# A minibinder against ribonuclease P protein

Our starting design was a 70-residue helical minibinder, with its first and third helices resting against the ribonuclease P protein component of Prosthecochloris.

Target: MDDGQPGCCLQKRDILRGRTAVSRLFAEGRSVRSGRVRLVFLERDASVADAGSSPVRAMFVVSKRNVASAVTRNRLKRLMREAYRLERTEVREYSLPGKAGLLDLAFIYAGKKPANISLHMVRRDIRSLLEDLSGRIGAG

Starting binder: QIELSDDEFIDLFMELSRILAEAEKEAEASGDPETTRRRVKEALSRAPNHPVAGFSDDEFLPEFFEFLED

The two are predicted to dock like this:
């Protein structure tokens, strides 16, 4: 049994992709913010799960509007992805749906002055978001 | 200068996503692609009332779809 447990690496099935799924997330989802990162989330019914998809899927967004440099955008996406990968085990084990449903996430960088953003700073923001999310969708 | 904060822009993006989804449902039920176009125009009329520097109806739609593709 290693559904979303196999260590730190995000797999393809853990990544939210596809225009329809992403459109639904932003159309039906809710959002919260912590520090420099905004989280949009949507609970989906398990009965509509796609074959091969993980119960929790995530995407990472840095808009051209916010950050003009493509190099900087890619760095920020990697930081958020790495931060989520490191922090998700805590939330996944305690709060995310195992039988209640499925969960789609979008982490959006909404901060300013990205030049000095560190993994530690992003991890703190992501951890706070995942804890808040757990309280909102928690089965307990 | 841009009047919208990043949070305001994300709120706008989510509102437009909702309106687009509603328009797609109506178009599917009616079979009328003009319903979709009309709904998007209505959303643009309400949401982009701020003359954000560099934004117009023509510029916002491409950025909106590019954002969704990420």
């Amino acid at each position: 049994m290693d559904d979303g447990q196999p260590g730190c690496c995000l797999q393809k099935r853990d990544i939210l992709r596809g225009r329809t799924a992403v459109s639904r997330l932003f159309a039906e989802g809710r959002s919260v913010r912590s520090g420099r990162v905004r989280l949009v989330f949507l609970e989906r019914d398990a009965s509509v799960a796609d074959a091969g998809s993980s119960p929790v899927r995530a995407m990472f967004v840095v808009s051209k509007r916010n950050v003009a440099s493509a190099v900087t955008r890619n760095r920020l996406k990697r930081l958020m992805r790495e931060a989520y990968r490191l922090e998700r085990t805590e939330v996944r084990e305690y709060s995310l749906p195992g039988k209640a449903g499925l969960l789609d996430l979008a982490f959006i960088y909404a901060g300013k002055k990205p030049a000095n953003i560190s993994l530690h700073m992003v991890r703190r923001d992501i951890r706070s978001l995942l804890e808040d999310l757990s309280g909102r969708i928690g089965a307990g | 200068q841009i009047e919208l904060s990043d949070d305001e822009f994300i709120d706008l993006f989510m509102e437009l996503s909702r309106i687009l989804a509603e328009a797609e449902k109506e178009a599917e039920a009616s079979g009328d692609p003009e319903t979709t176009r009309r709904r998007v125009k209505e959303a643009l009329s309400r949401a982009p009332n701020h003359p954000v520097a560099g934004f117009s109806d023509d510029e916002f739609l491409p950025e909106f779809f590019e954002f969704l593709e990420d």

Helix 1 set Asp6, Asp7 and Asp11 against target arginines, and Phe13 against the target's Phe26. From helix 3, Phe67 reached that same ring. Every structure and binding outcome here was computed, not measured.

In each variant, the replaced residues were the binder's and the partners they touched were the target's. The baseline means the best design up to that point.

## Helix 1 and its partners

We began with Phe13→Tyr and Phe65→Ile. Phe13 had packed against Phe26, while Phe65 only grazed Arg19. The variant showed poorer predicted binding. It had no reliable pose, and either replacement could have been responsible.

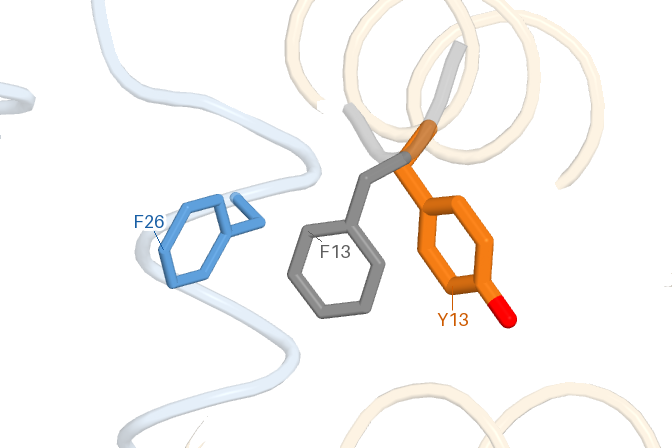
Phe13→Tyr beside the target's Phe26, with the old side chain gray, the new one orange and target residues blue. Only one of the repeated predictions is pictured each time, with dashes for its possible hydrogen bonds; the description keeps to bonds found in a majority of the models.

Next came Asp7→Tyr and Glu69→Thr. Asp7 had formed salt bridges with Arg33 and Arg38, whereas Glu69 had no steady partner. All told, this variant was predicted to bind more weakly. No clear pose emerged, plausibly because tyrosine could not supply the charge those arginines had paired with.

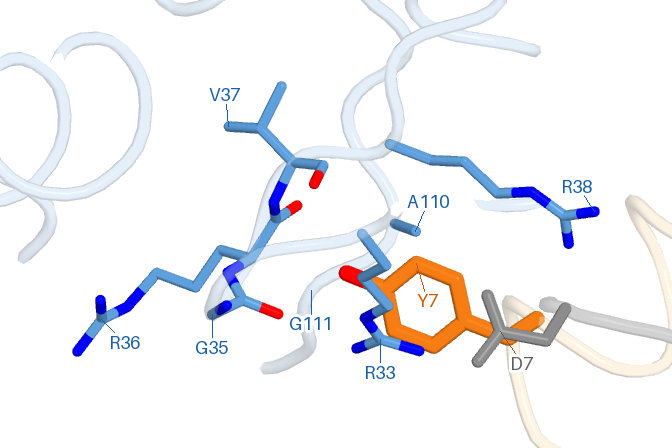
Asp7→Tyr, overlaid on the earlier pose, near the target's Arg33 and Arg38.

Asp7→Gln, Ile10→Thr and Asp11→Trp altered the same patch. Both aspartates had paired with Arg38, and Ile10 had packed against Arg38 and Ile108. The computed result was a loss relative to the baseline. The pose became uncertain, perhaps because acidic and hydrophobic contacts were stripped away together.

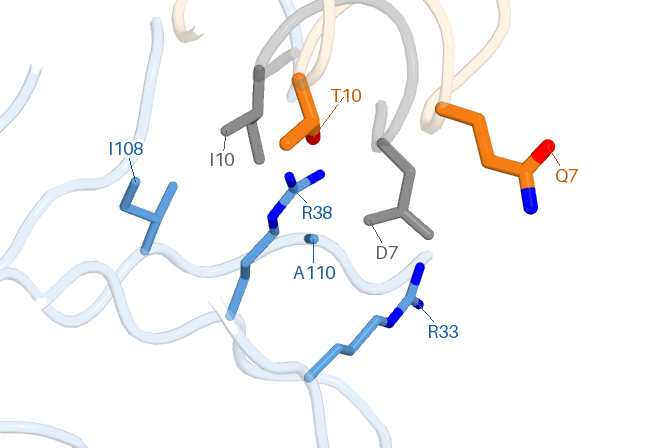
Asp7→Gln and Ile10→Thr, overlaid on the earlier pose, near the target's Arg33, Arg38 and Ile108.

## Around the target's Phe26 and Ala27

Then we had Arg18→Lys, Phe67→Ile and Asp70→Gln. Arg18 had hydrogen-bonded to the backbone of Ala27, Phe67 had touched Phe26, Val61 and Ser63, and Asp70 had brushed Met59 and Lys77. There was reason to expect stronger binding, and this became the baseline. Lys18 still leaned on Ala27 and Ile67 on Val61, while Gln70 made only glancing contact. The binder's Phe9 and Glu63 now reached the target's Ser63, and its Glu69 reached Arg19, so the smaller residue at 67 may have let it settle differently.

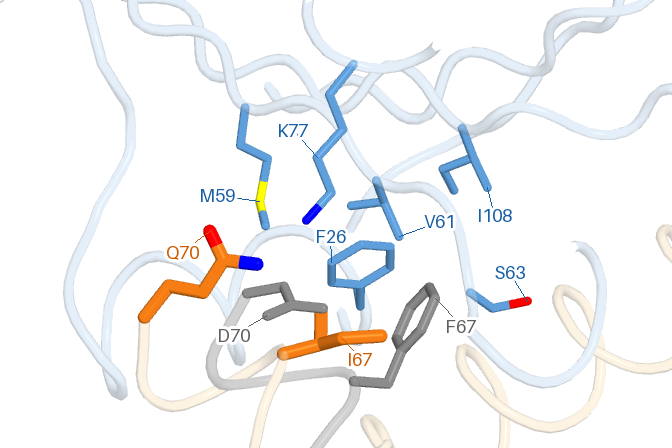
Phe67→Ile and Asp70→Gln near the target's Phe26, Met59, Val61 and Lys77.

Met14→Lys came with Arg39→Ile and Phe64→Tyr. Only Met14 had steady partners, the target's Ser31 and Val40. The variant showed far poorer predicted binding and no dependable pose. Losing methionine's packing may have mattered, but the other replacements could have disturbed the binder's own fold.

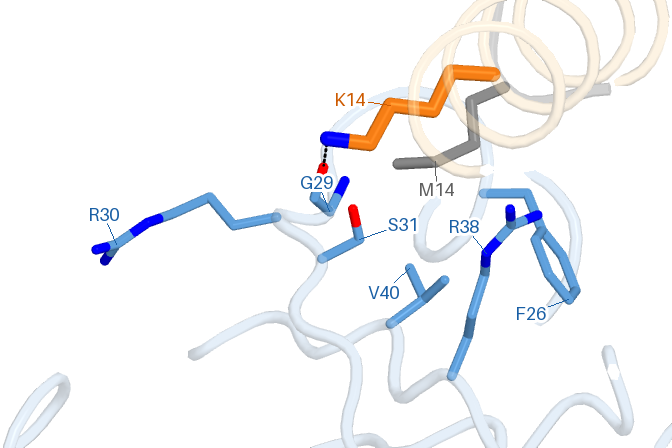
Met14→Lys near the target's Ser31 and Val40.

Ala21→Val changed a residue that had scarcely reached Ala27. This variant was modelled as binding more strongly and was carried forward. Valine packed against Ser23, suggesting that its extra bulk filled space alanine had left open.

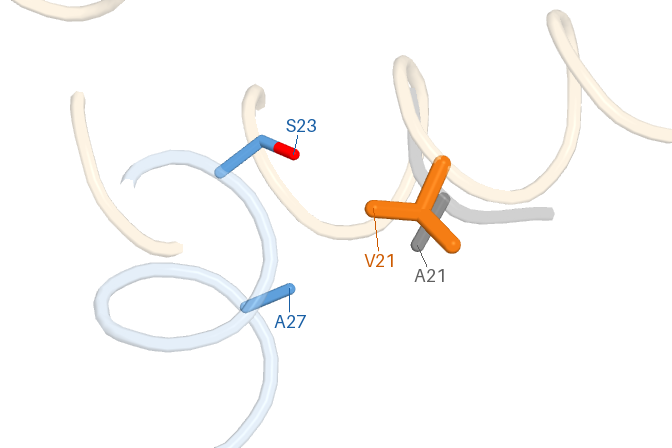
Ala21→Val beside the target's Ser23 and Ala27.

## The target's strands and the binder's ends

Ile10→Leu reshaped the side chain lying against Arg38 and Ile108. The prediction was near parity, so the baseline stayed. Leucine touched the target's Phe26, Arg38 and Val40, but the binder's Asp11 lost its salt bridge and its Asp7 lost some contacts. Gains and losses seemingly cancelled.

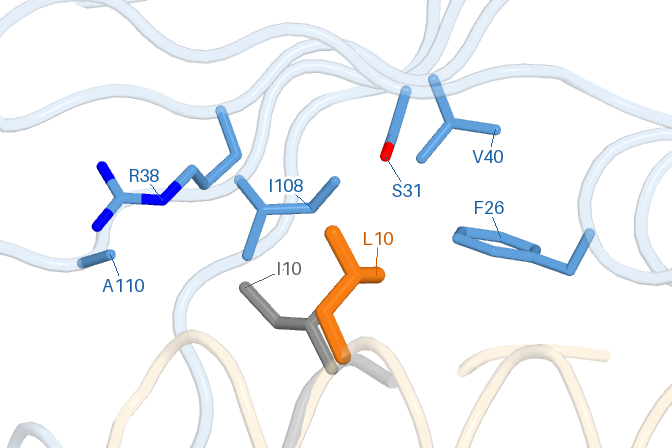
Ile10→Leu among the target's Phe26, Arg38, Val40 and Ile108.

Gln70→Trp enlarged the last residue, which had skimmed Met59 and its surroundings. Binding was expected to be neither stronger nor weaker, and glutamine stayed. Tryptophan packed on Arg19 and hydrogen-bonded to Ser23, while the binder's Glu69 traded the target's Arg19 for Arg17. The tail apparently just exchanged partners.

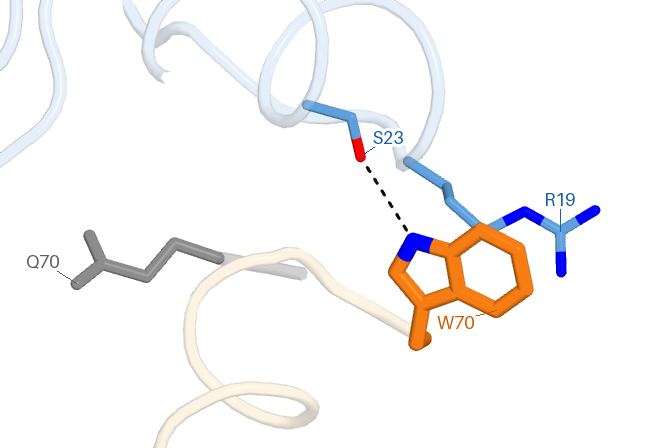
Gln70→Trp, with the old binder overlaid on the new pose, beside the target's Arg19 and Ser23.

Leu4→Met, Glu66→Gln and Leu68→Lys came next. Leu4 had contacted Arg65, Glu66 had paired with Lys64, and Leu68 had rested on Val22 and Ser23. The variant showed much poorer predicted binding, without a settled pose. Removing an acid and putting a positive charge on a packing site probably suited this basic target badly.

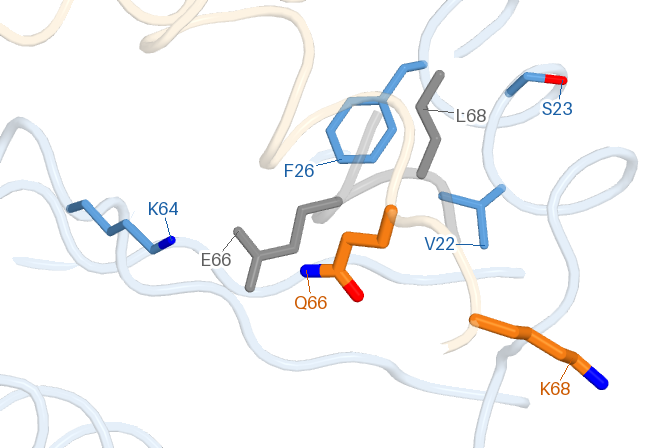
Leu68→Lys and Glu66→Gln, overlaid on the earlier pose, near the target's Val22, Ser23 and Lys64.

Ser5→Asp added an acid where serine had grazed Arg65. All told, predicted binding was about the same, and serine stayed. The binder's Asp6 picked up Asn66, but Asp5 itself remained marginal, probably too peripheral for its charge to count.

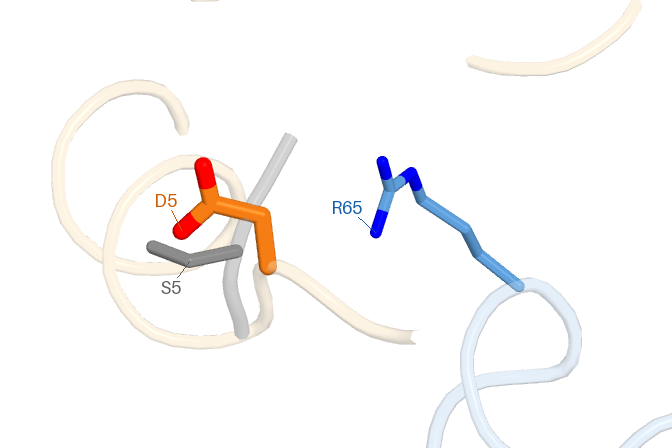
Ser5→Asp near the target's Arg65.

## The aromatic face and the target's Lys64 loop

Consider Phe13→Trp, Glu63→Asp and Leu68→Lys. Phe13 had touched Phe26, Glu63 had held Ser63 and Lys64, and Leu68 had touched Val22 and Ser23. The computed result was a large loss, with no trustworthy pose. Lysine at 68 had now accompanied a steep drop twice, which made it a suspect, though it was never tested alone.

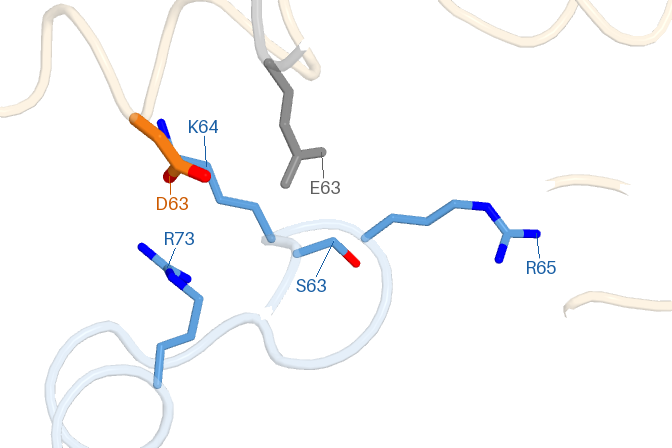
Glu63→Asp, overlaid on the earlier pose, beside the target's Ser63, Lys64 and Arg65.

Phe9→Tyr, Phe13→Trp and Glu63→Lys involved those Phe13 and Glu63 contacts again, plus Phe9's packing on Ser63 and Arg65. There was reason to expect weaker binding. The binder shifted: Tyr9 kept Arg65, Trp13 and Lys63 had no steady partners, and helix 3 lost other contacts. Tryptophan may have been too bulky, and lysine may have been repelled by the target's Lys64 and Arg65.

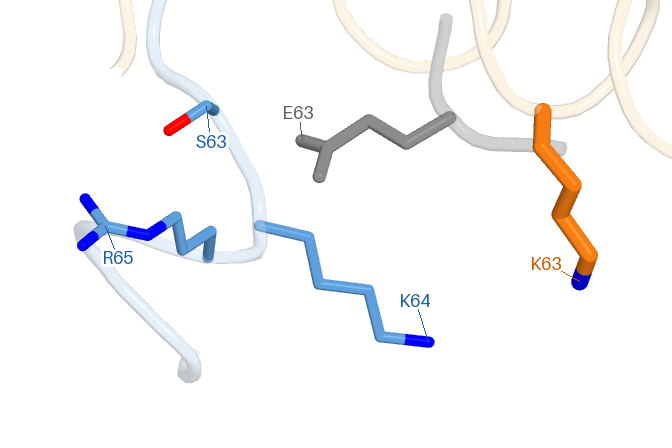
Glu63→Lys near the target's Ser63, Lys64 and Arg65.

Phe9→Trp was paired with Met14→Arg. Phe9 had lain against Ser63 and Arg65, and Met14 against the target's Val40. The variant showed better predicted binding and became the baseline. Trp9 packed on Ser63 and Ile108, and Arg14 hydrogen-bonded to the backbone of Phe26 and Gly29. The binder's Asp6 also took over the Arg33 salt bridge from Asp7. Arginine likely suited the carbonyls exposed at the end of the target's helix, though the replacements shared the credit.

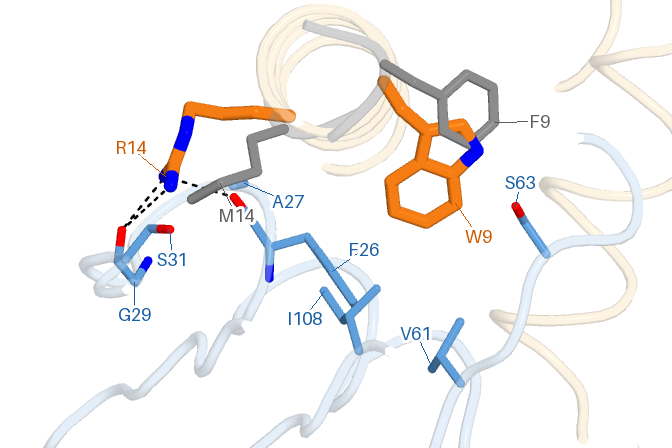
Met14→Arg and Phe9→Trp with the target's Phe26, Gly29, Ser63 and Ile108.

## Along helix 1

Gln1→Asn, Arg14→Lys and Ser17→Gly followed. Gln1 had touched Arg65, Arg14 had made those backbone bonds, and Ser17 had nestled against Ser23, Phe26 and Ala27. This variant was predicted to bind more weakly. Lys14 still bonded to the target's backbone, but Asn1 lost contact and Gly17 hardly made any. Glycine may have cost both packing and helix stability.

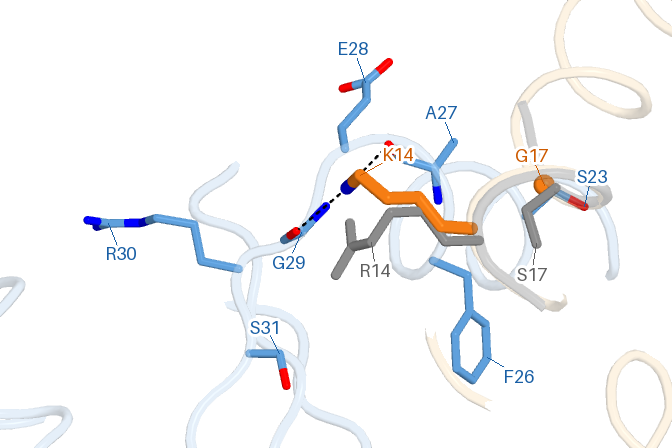
Arg14→Lys and Ser17→Gly near the target's Ser23, Phe26, Ala27 and Gly29.

Arg14→Val and Val21→Ala changed the residues bonding to the target's backbone and packing on Ser23, respectively. The modelled result fell far below the baseline, with no convincing pose. Valine's side chain could not donate hydrogen bonds, and alanine undid an earlier gain, so both probably contributed.

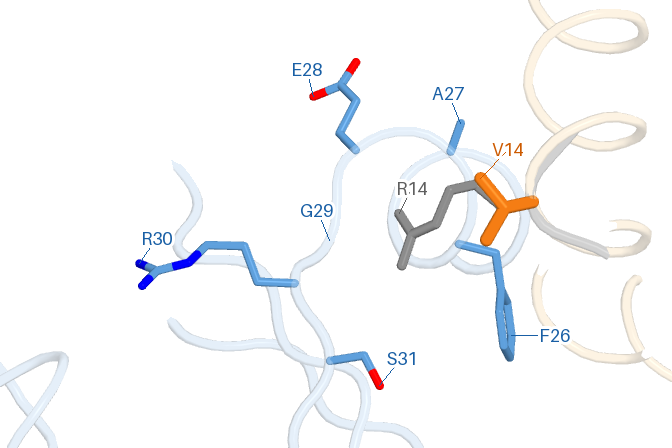
Arg14→Val near the target's Phe26, Ala27 and Gly29.

## The acidic side chains and the Phe26 contact

We then had Gln1→Gly, Asp6→Ser and Glu63→Gln. Gln1 had touched Arg65, Asp6 had paired with Arg33 and Arg38, and Glu63 had held Ser63 and Lys64. Binding was expected to be weaker. Gly1 lost contact, Ser6 bonded to Asn66, and Gln63 kept its packing. The binder's Asp7 recovered Arg33, but its Glu59 lost Arg65. Shedding negative charge was a plausible cause.

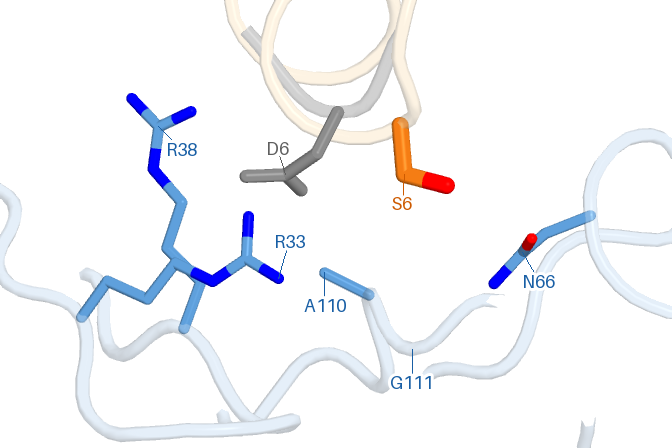
Asp6→Ser near the target's Arg33, Arg38 and Asn66.

Pro48→Tyr came with Glu63→Asp and Glu66→Asp. Pro48 had no steady partner, and both glutamates had engaged Lys64. The variant showed better predicted binding and was kept. The aspartates preserved those interactions, Tyr48 stayed off the target, and the binder's Val21 gained Arg24. The contacts did not clearly explain the improvement.

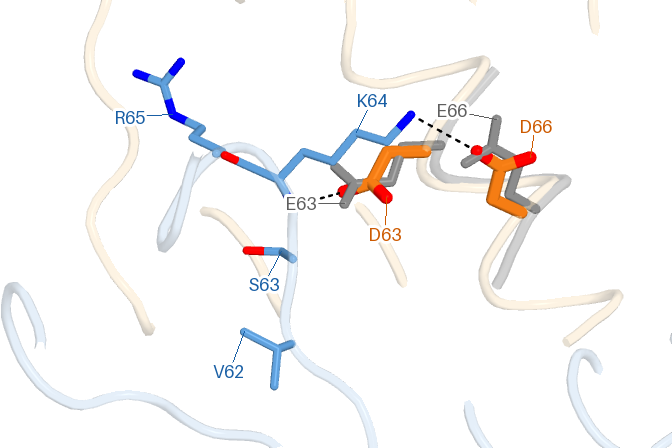
Glu63→Asp and Glu66→Asp beside the target's Ser63, Lys64 and Arg65.

Phe13→Tyr returned, paired with Leu20→Ala. Phe13 had packed on Phe26, and Leu20 had brushed Ser23. All told, the variant was predicted to bind more strongly and became the baseline. Tyr13 kept Phe26, and Ala20 remained marginal. The binder's Ile67 reached Phe26, and its Leu68 formed a backbone hydrogen bond with Arg19. Tyrosine's earlier poor showing may therefore have reflected Phe65→Ile or the different surrounding sequence.

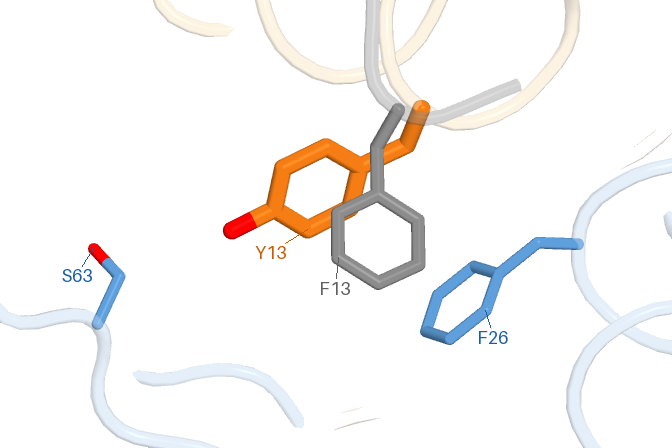
Phe13→Tyr beside the target's Phe26 and Ser63.

## What the target wants

That variant was the best overall, with a confidently modelled interface and far better predicted binding than the start.

Final binder: QIELSDDEWIDLYRELSKIAVEAEKEAEASGDPETTRRRVKEALSRAYNHPVAGFSDDEFLPDFFDILEQ

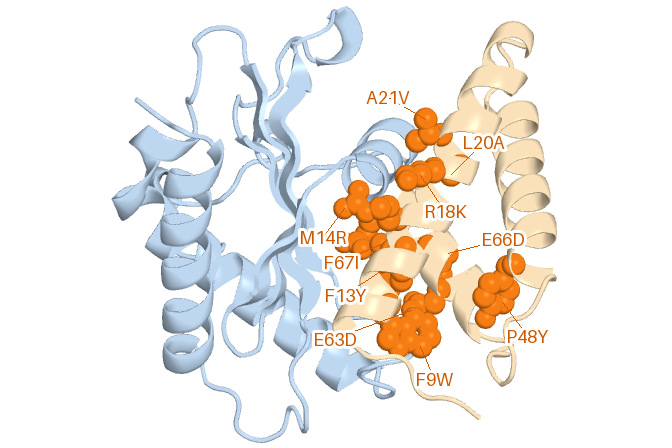
The final complex, with the target pale blue, the binder pale orange and side chains differing from the start as orange spheres.

The predictions favored a packed center around the target's Phe26, made by the binder's Tyr13, Ser17 and Ile67. Nearby, they favored a large aromatic at binder position 9 and aliphatic side chains at 10, 21 and 68, with Val21 the only gain traced to a single replacement. Position 14 suited a long hydrogen-bond donor that could reach the target's backbone around Ala27 and Gly29.

Around that center, the predictions favored acids: binder positions 6 and 7 facing the target's Arg33 and Arg38, 63 and 66 near its Lys64, and 24 and 69 facing its Arg19.

The replacements to avoid, all judged in combination with others, were those that neutralized or reversed the acids at 6, 7, 63 and 66, along with tryptophan at 13, valine at 14, glycine at 17 and lysine at 68.